The target was a DUF2004 domain-containing protein from Gammaproteobacteria. Its binding site combined a β-strand open to backbone pairing, several nearby acidic side chains, and an aromatic and aliphatic patch supplied partly by helices.

Target sequence: MDKKVELALEAIKASRGTESGEYGIDLFVSHHLDELPAAVWLEILGKENPSFDDILSALVVAYVEDDVCDFTLPNDVTNYLISVSFDENGQVVDISMES

Starting 94-residue minibinder: PDEILRTFEFEVDGEDFLVEVRRSERVGVHVSLPPNPGSIGRLSITPPEEPPDLAARVTEEFARDMARAFIEARRRGELFEFMDRQKEEMSRLN

Structure prediction before any mutation:
């Protein structure tokens, strides 16, 4: 696994329940729990009623460059991304929800 | 990394906003609106079709209207609808 992808996933996980996550990962998860039917969750996760942690573990890489990692859900079920940006020192400087 | 093309700082309803117009090779010109100034979390909105000279057409007036719409959408629990509407609004800037 790319170290940058690992760092980005850890940053997303750490943002849960914080100000950074209120309009990022927390919003992403709550929206998709409300909008995706149980059959879709069964297809992508093997569970009809996934937990927050289940959805975090299901995130897949959509895009990787030196300064950014984008994550989404499998099977193109959403057009939204969680994007993590890095500075020149490899530190996370931005987490955005993008469409 | 994103290039910041324009920055707007202002207050709406007692709340401070920082709205940035940015460019990247990944998505082109887009607008970001931090839910809380000083937070590393933000919403980033890219129009589905980028109109000519989009960065110049995102004015302070447009940014203030976006912030007002964000406050209302947050209150109503309609932030995804807000993002969709702003994508359409930016596509129509001329």

Every structure and binding effect described here was computed rather than measured. Initially, the binder's fourth strand paired with target I95 and M97, its helices covered target Y23, L27, H31 and Y80, and its arginines met target D70, D94 and E98. Each variant was built on the running best, beginning with this design.

K87H replaced a second-helix lysine that lay against target S99 and hydrogen-bonded to its backbone. In predicted binding, the variant was inferior to the starting design. It could not be placed reliably on the target; histidine may have lacked the reach of lysine.

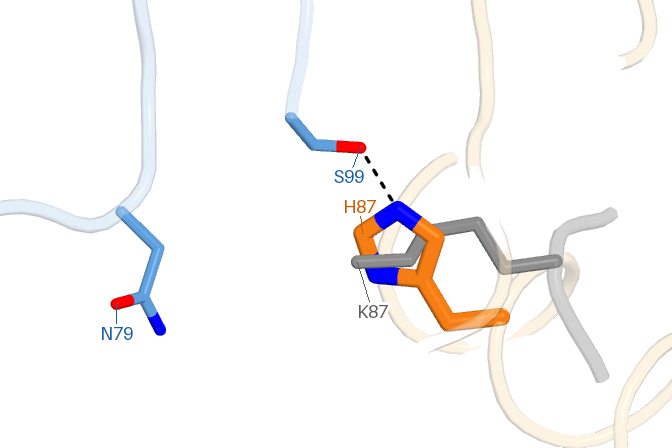
K87H beside target N79 and S99, with the old side chain gray, the new one orange and target residues blue. Each close-up shows one of several predicted models, with close polar atoms joined by dashes; the text follows the consensus of the predictions, so the two can differ.

F80M altered a second-helix residue nestled against target L27, H31, Y80 and M97. The target was predicted to find this variant a tighter partner, and it became the running best. Methionine kept all four contacts and added a hydrogen bond from its backbone to target Y80, perhaps because a flexible side chain let the helix settle better.

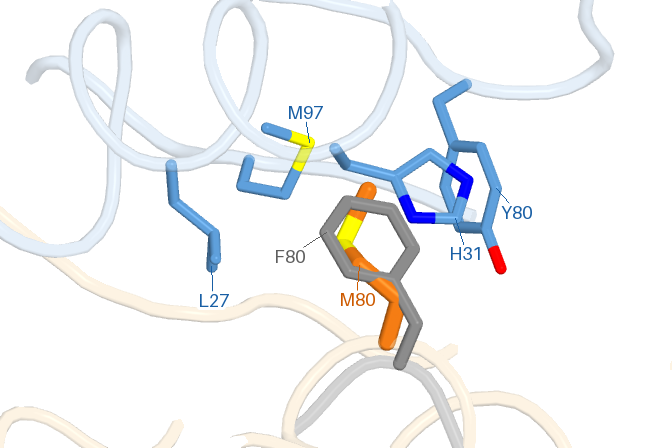
F80M among target L27, H31, Y80 and M97.

N36R lengthened a loop residue that only grazed target E19. The predicted outcome was a large loss of affinity. No dependable pose emerged, leaving unexplained why a positive charge fared badly beside an acidic residue.

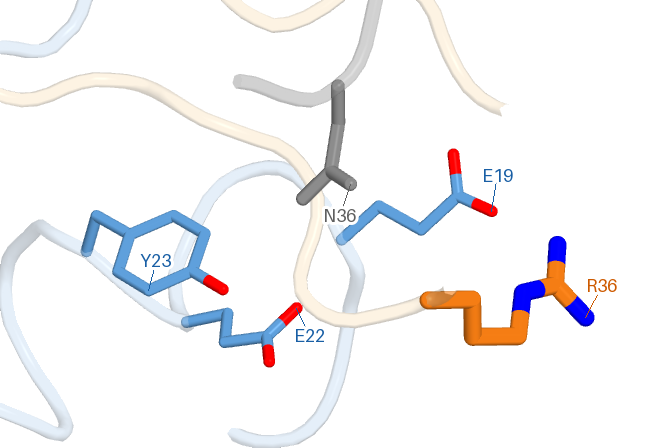
N36R, laid onto the earlier pose, near target E19, E22 and Y23.

N36L/F70I/M80H changed the same asparagine, a first-helix phenylalanine resting on target Y23, and the new methionine. Put simply, the binder was expected to stick far less tightly. Its placement was uncertain, and lost aromatic packing or a polar ring in the hydrophobic patch could each have contributed.

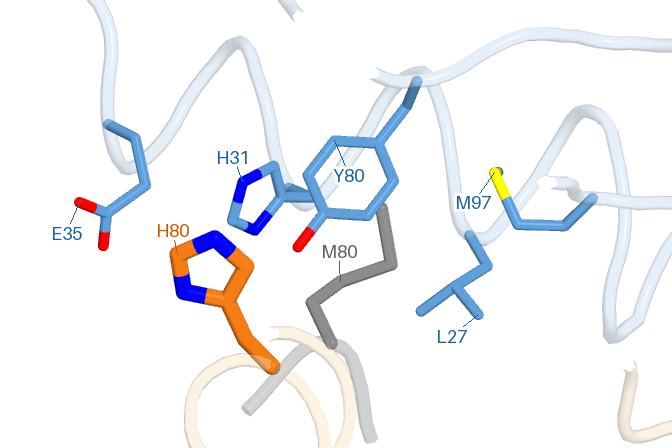
M80H, laid onto the earlier pose, with target L27, H31, Y80 and M97.

R74F/M83F replaced two helical residues, the first touching target Y23 and the second target M97, E98 and S99. The computed verdict was an impaired binder. Binder F74 still met target Y23, but F83 shifted to target Y80, and binder L43 lost target M97. The rigid rings may have disturbed packing around that methionine.

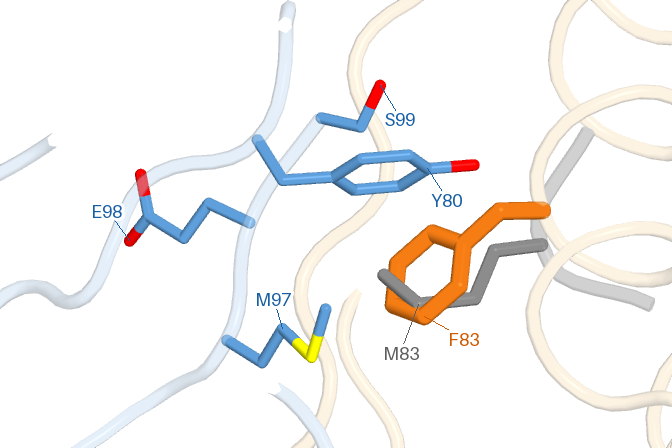
M83F with target Y80, M97, E98 and S99.

S44A removed the hydroxyl from a fourth-strand residue that paired with target M97 and S99 and leaned on E98. In modelled binding, the variant was on par with the running best and was not retained. Alanine kept the M97 bond and E98 contact, though not the S99 bond, suggesting that the hydroxyl mattered little.

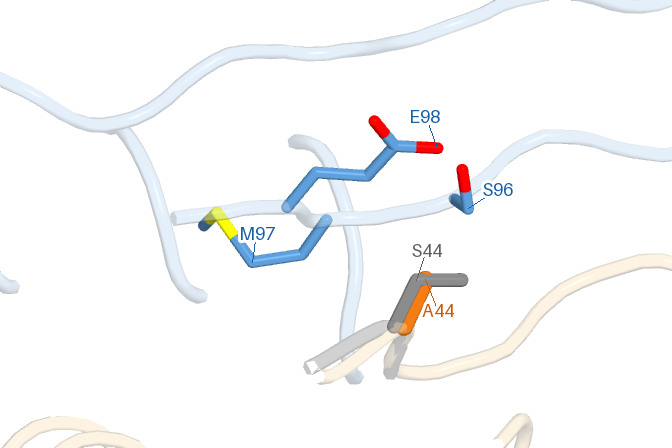
S44A opposite target S96, M97 and E98.

M80Y put a phenol where methionine contacted target L27, H31, Y80 and M97. The target was predicted to find this a much looser partner. There was no reliable pose, but since phenylalanine had been accommodated, the extra hydroxyl was a plausible liability.

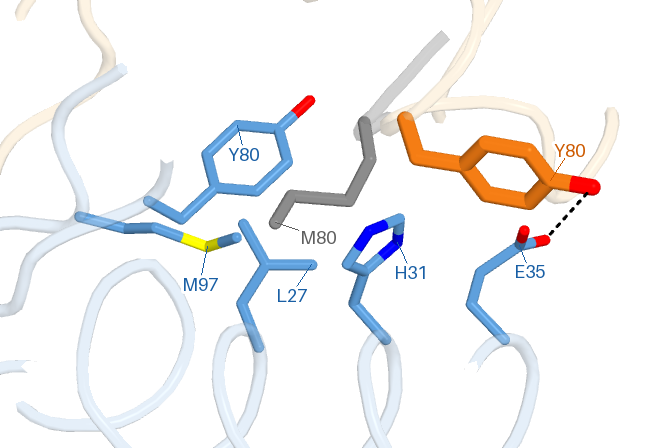
Binder M80Y among target L27, H31, Y80 and M97.

P1Y/R26F/M80I changed that methionine again, along with the terminal proline on target D67 and a loop arginine that lay across target Y63 and V68 and formed salt bridges with D70 and E98. A large loss of affinity was predicted. The complex was poorly defined; removing the arginine's charge was one likely cause.

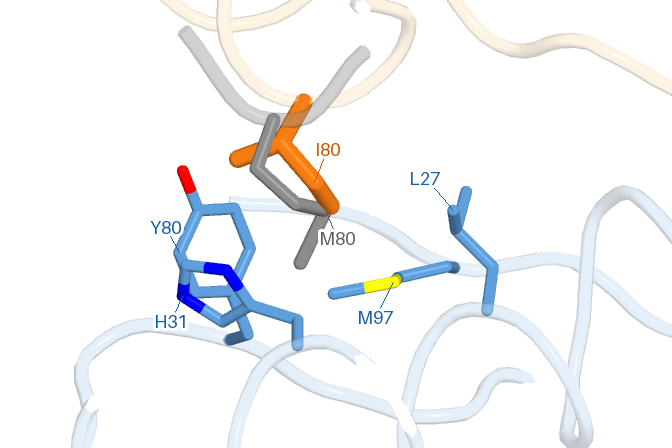
M80I with target L27, H31, Y80 and M97.

I40K/G41Y/L79Y replaced a loop isoleucine against target V93 and I95, a glycine skimming target S20 and I95, and a helical leucine on target Y23 and L27. The binder was expected to stick far less tightly. No trustworthy pose resulted, possibly because charge and bulk had entered close, largely nonpolar quarters.

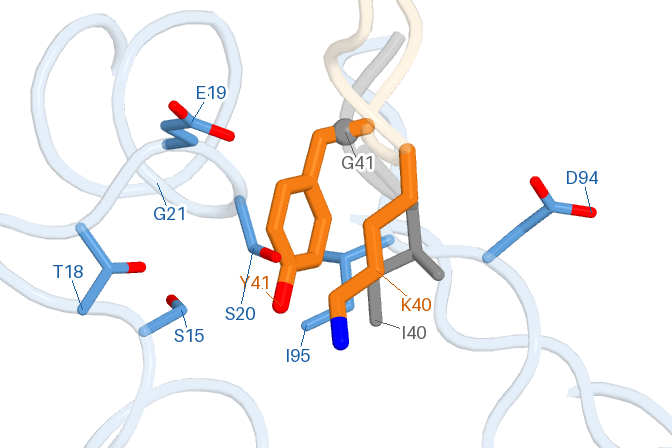
I40K/G41Y, laid onto the earlier pose, near target E19, S20, D94 and I95.

S39A/G41A/M80W altered two loop residues that lightly touched target S20 and its surroundings, plus the methionine in the hydrophobic patch. The modelled verdict was an impaired binder. Binder A41 now rested on target S20, and tryptophan kept the patch contacts while hydrogen-bonding to target H31. Binder M83 lost target E98, but the contacts offered no clear explanation.

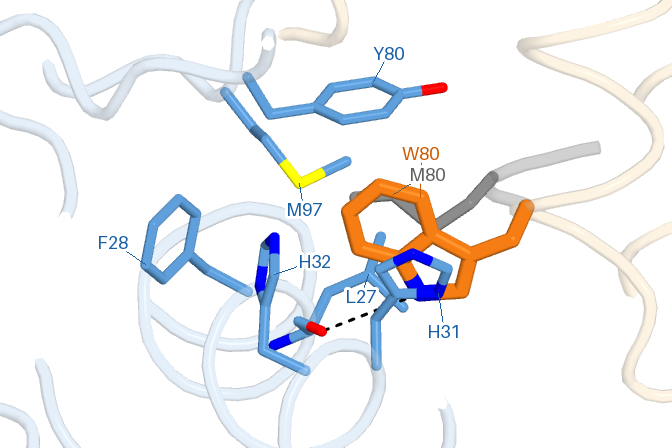
M80W among target L27, F28, H31, H32, Y80 and M97.

D84Y replaced the second-helix aspartate that hydrogen-bonded to target Y80. In predicted binding, it was far inferior to the running best. The binder could not be positioned with confidence; a small carboxylate presumably suited the target's tyrosine better than another bulky ring.

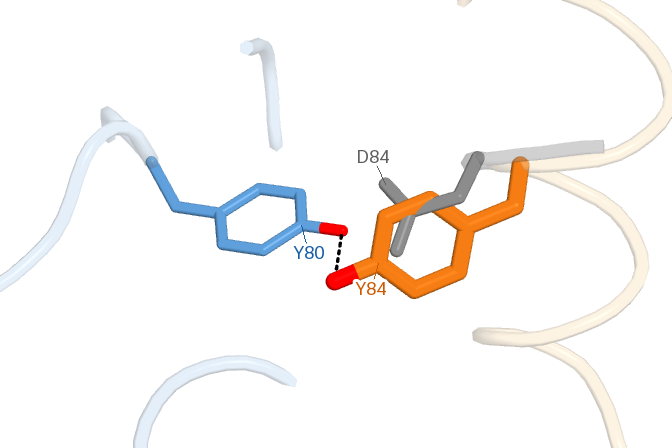
D84Y beside target Y80.

R22E/R26M removed two arginines, one paired with target D94 and the other with target D70 and E98. The target was expected to find the variant a much looser partner. No pose was secure, consistent with lost attraction, and possibly new repulsion, at an acidic surface.

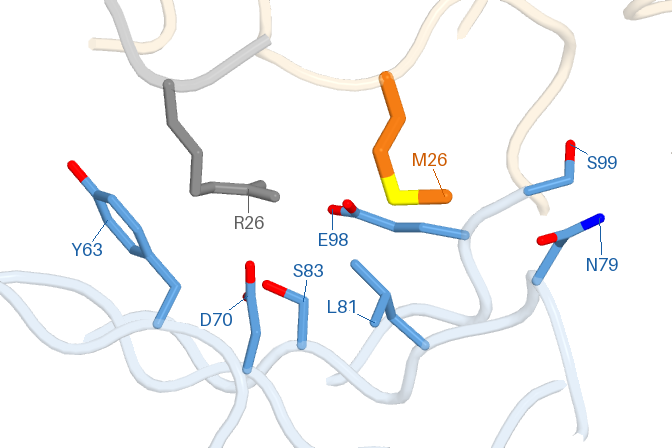
R26M, laid onto the earlier pose, with target Y63, D70, S83 and E98.

P1A/R26M spared binder R22 but removed the same loop arginine and the proline touching target D67. The prediction was a large loss of affinity. Placement was again unreliable. All three variants lacking R26 had now fared badly, implicating its salt bridges, although it was never mutated alone.

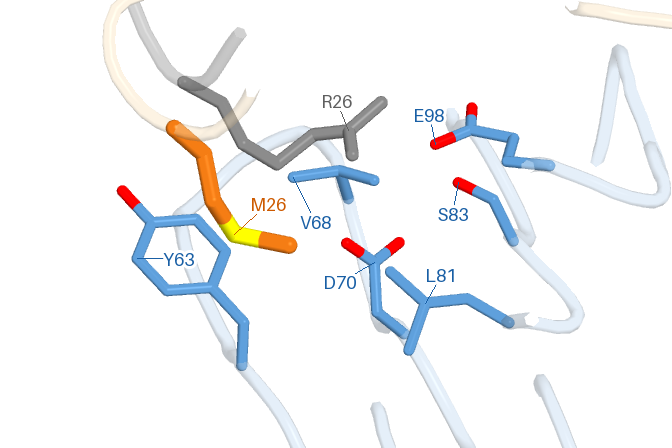
R26M near target Y63, V68, D70 and E98.

I40Y/M80N changed the isoleucine on target V93 and I95 and the methionine in the hydrophobic patch. Put simply, the binder was predicted to stick less tightly. Tyrosine only brushed target D94, asparagine retained just target H31, and binder R22 and R42 lost bonds to target D94 and I95, respectively. Both nonpolar anchors appeared to have weakened.

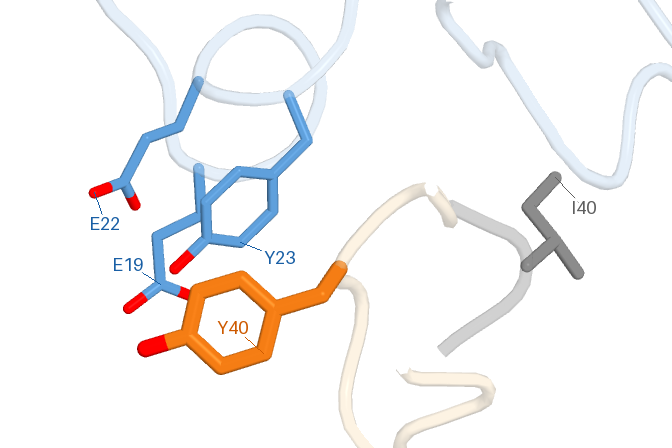
I40Y, with the old binder laid onto the new pose, near target E19, E22 and Y23.

P34A/N36R/S44A combined the replacement of a third-strand proline, which had no lasting target contact, with two earlier mutations, one beside target E19 and one in the paired strand. The computed verdict was a greatly improved binder, which became the running best. Binder R36 formed salt bridges with target E19 and E22, while G41 and T46 gained backbone hydrogen bonds to target D94 and S99. Binder R22 lost its salt bridge and I40 its backbone bond. Since N36R alone had been strongly unfavorable and S44A neutral, removing the proline may have freed the loop to position the arginine, but P34A was never tested separately.

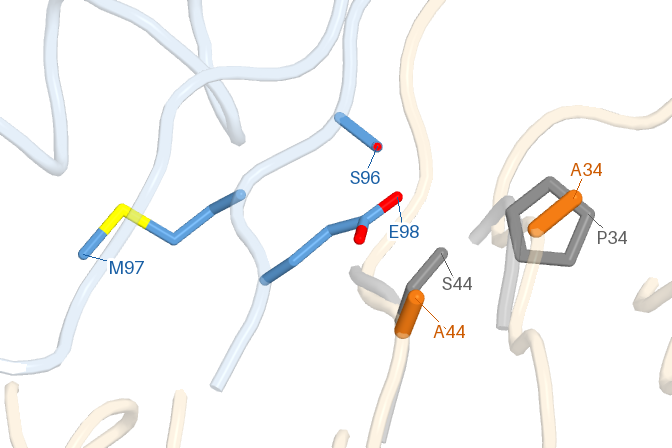
S44A and P34A, with target S96, M97 and E98.

L18V/L43M changed a second-strand leucine without steady target contact and a fourth-strand leucine touching target Y23 and M97. In predicted binding, the variant was superior to the running best, and both mutations were carried forward. Binder V18 stayed out of contact and M43 kept only target Y23, so the contacts did not account for the gain.

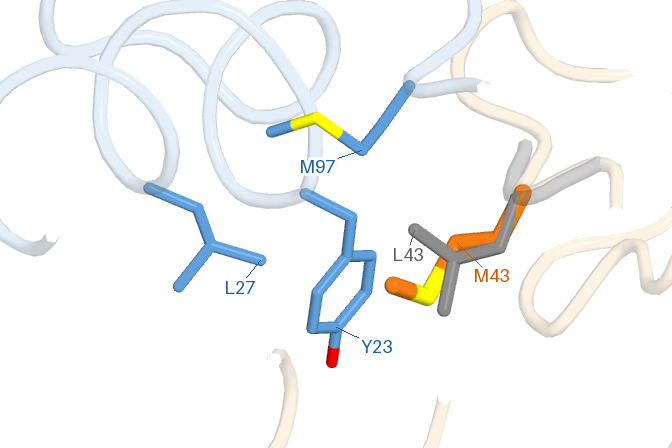
L43M with target Y23, L27 and M97.

M43V/I45L replaced that methionine on target Y23 and a nearby isoleucine that scarcely reached target S99. The target was predicted to find this a far looser partner. Both contacts persisted, but among several shifts, binder R36 lost target E22, I40 lost target S20, and G41 lost its bond to target D94. Altered branching in the strand may have displaced the preceding loop.

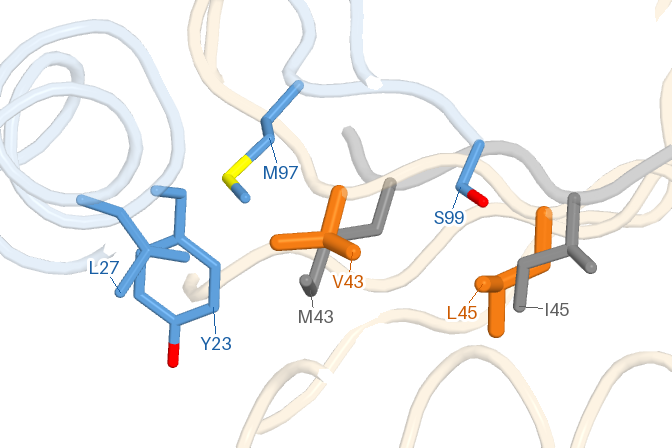
M43V/I45L near target Y23, L27, M97 and S99.

A44G/F70Y altered the alanine lying along target M97, E98 and S99 and the phenylalanine on target Y23. The predicted outcome was a large loss of affinity. Tyrosine preserved the Y23 contact, but glycine kept only the M97 bond, and the same three loop contacts disappeared. A more flexible strand was a plausible cause, though the new hydroxyl could not be excluded.

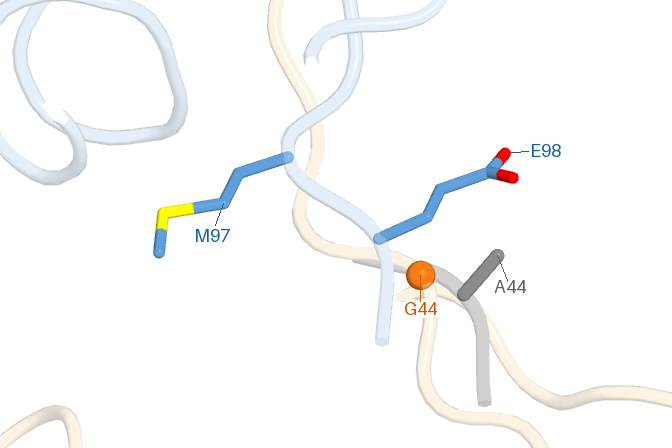
A44G opposite target M97 and E98.

The best design overall carried L18V/P34A/N36R/L43M/S44A/F80M. It was predicted to bind far better than the starting design, with a confidently modelled interface.

Final sequence: PDEILRTFEFEVDGEDFVVEVRRSERVGVHVSLAPRPGSIGRMAITPPEEPPDLAARVTEEFARDMARAFIEARRRGELMEFMDRQKEEMSRLN

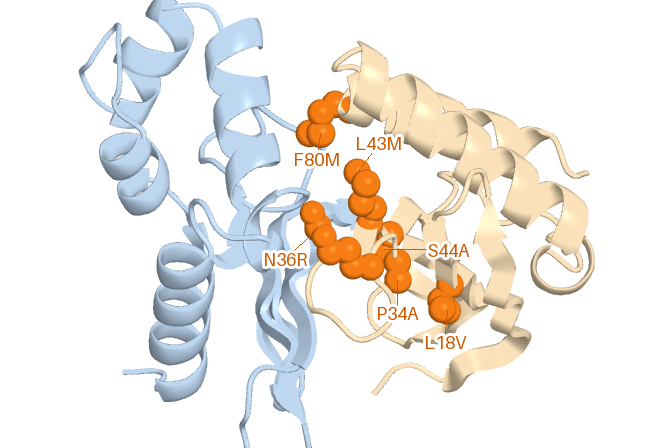
The final complex, with the target pale blue, the binder pale orange and side chains that differ from the start as orange spheres.

The predictions favored a binder whose R42, A44 and T46 paired through the backbone with target M97 and S99, with alanine or serine acceptable at position 44. They favored arginines facing the acidic residues: R26 at target D70 and E98, R42 at target D94, and R36 at target E19 and E22, the last only in the company of P34A/S44A. Nonpolar packing came from binder I40 against target V93 and I95, and from M43, F70 and L79 around target Y23. In the second helix, flexible methionine was preferred to phenylalanine or tyrosine at position 80, with M83 packing alongside and D84 and K87 supplying hydrogen bonds.

The predictions disfavored tyrosine at binder position 80 or 84 and histidine at 87. Less certainly, because the mutations came in groups, they also argued against removing R26, putting charged or aromatic residues at positions 40 and 41, and introducing valine at 43 or glycine at 44 in the paired strand.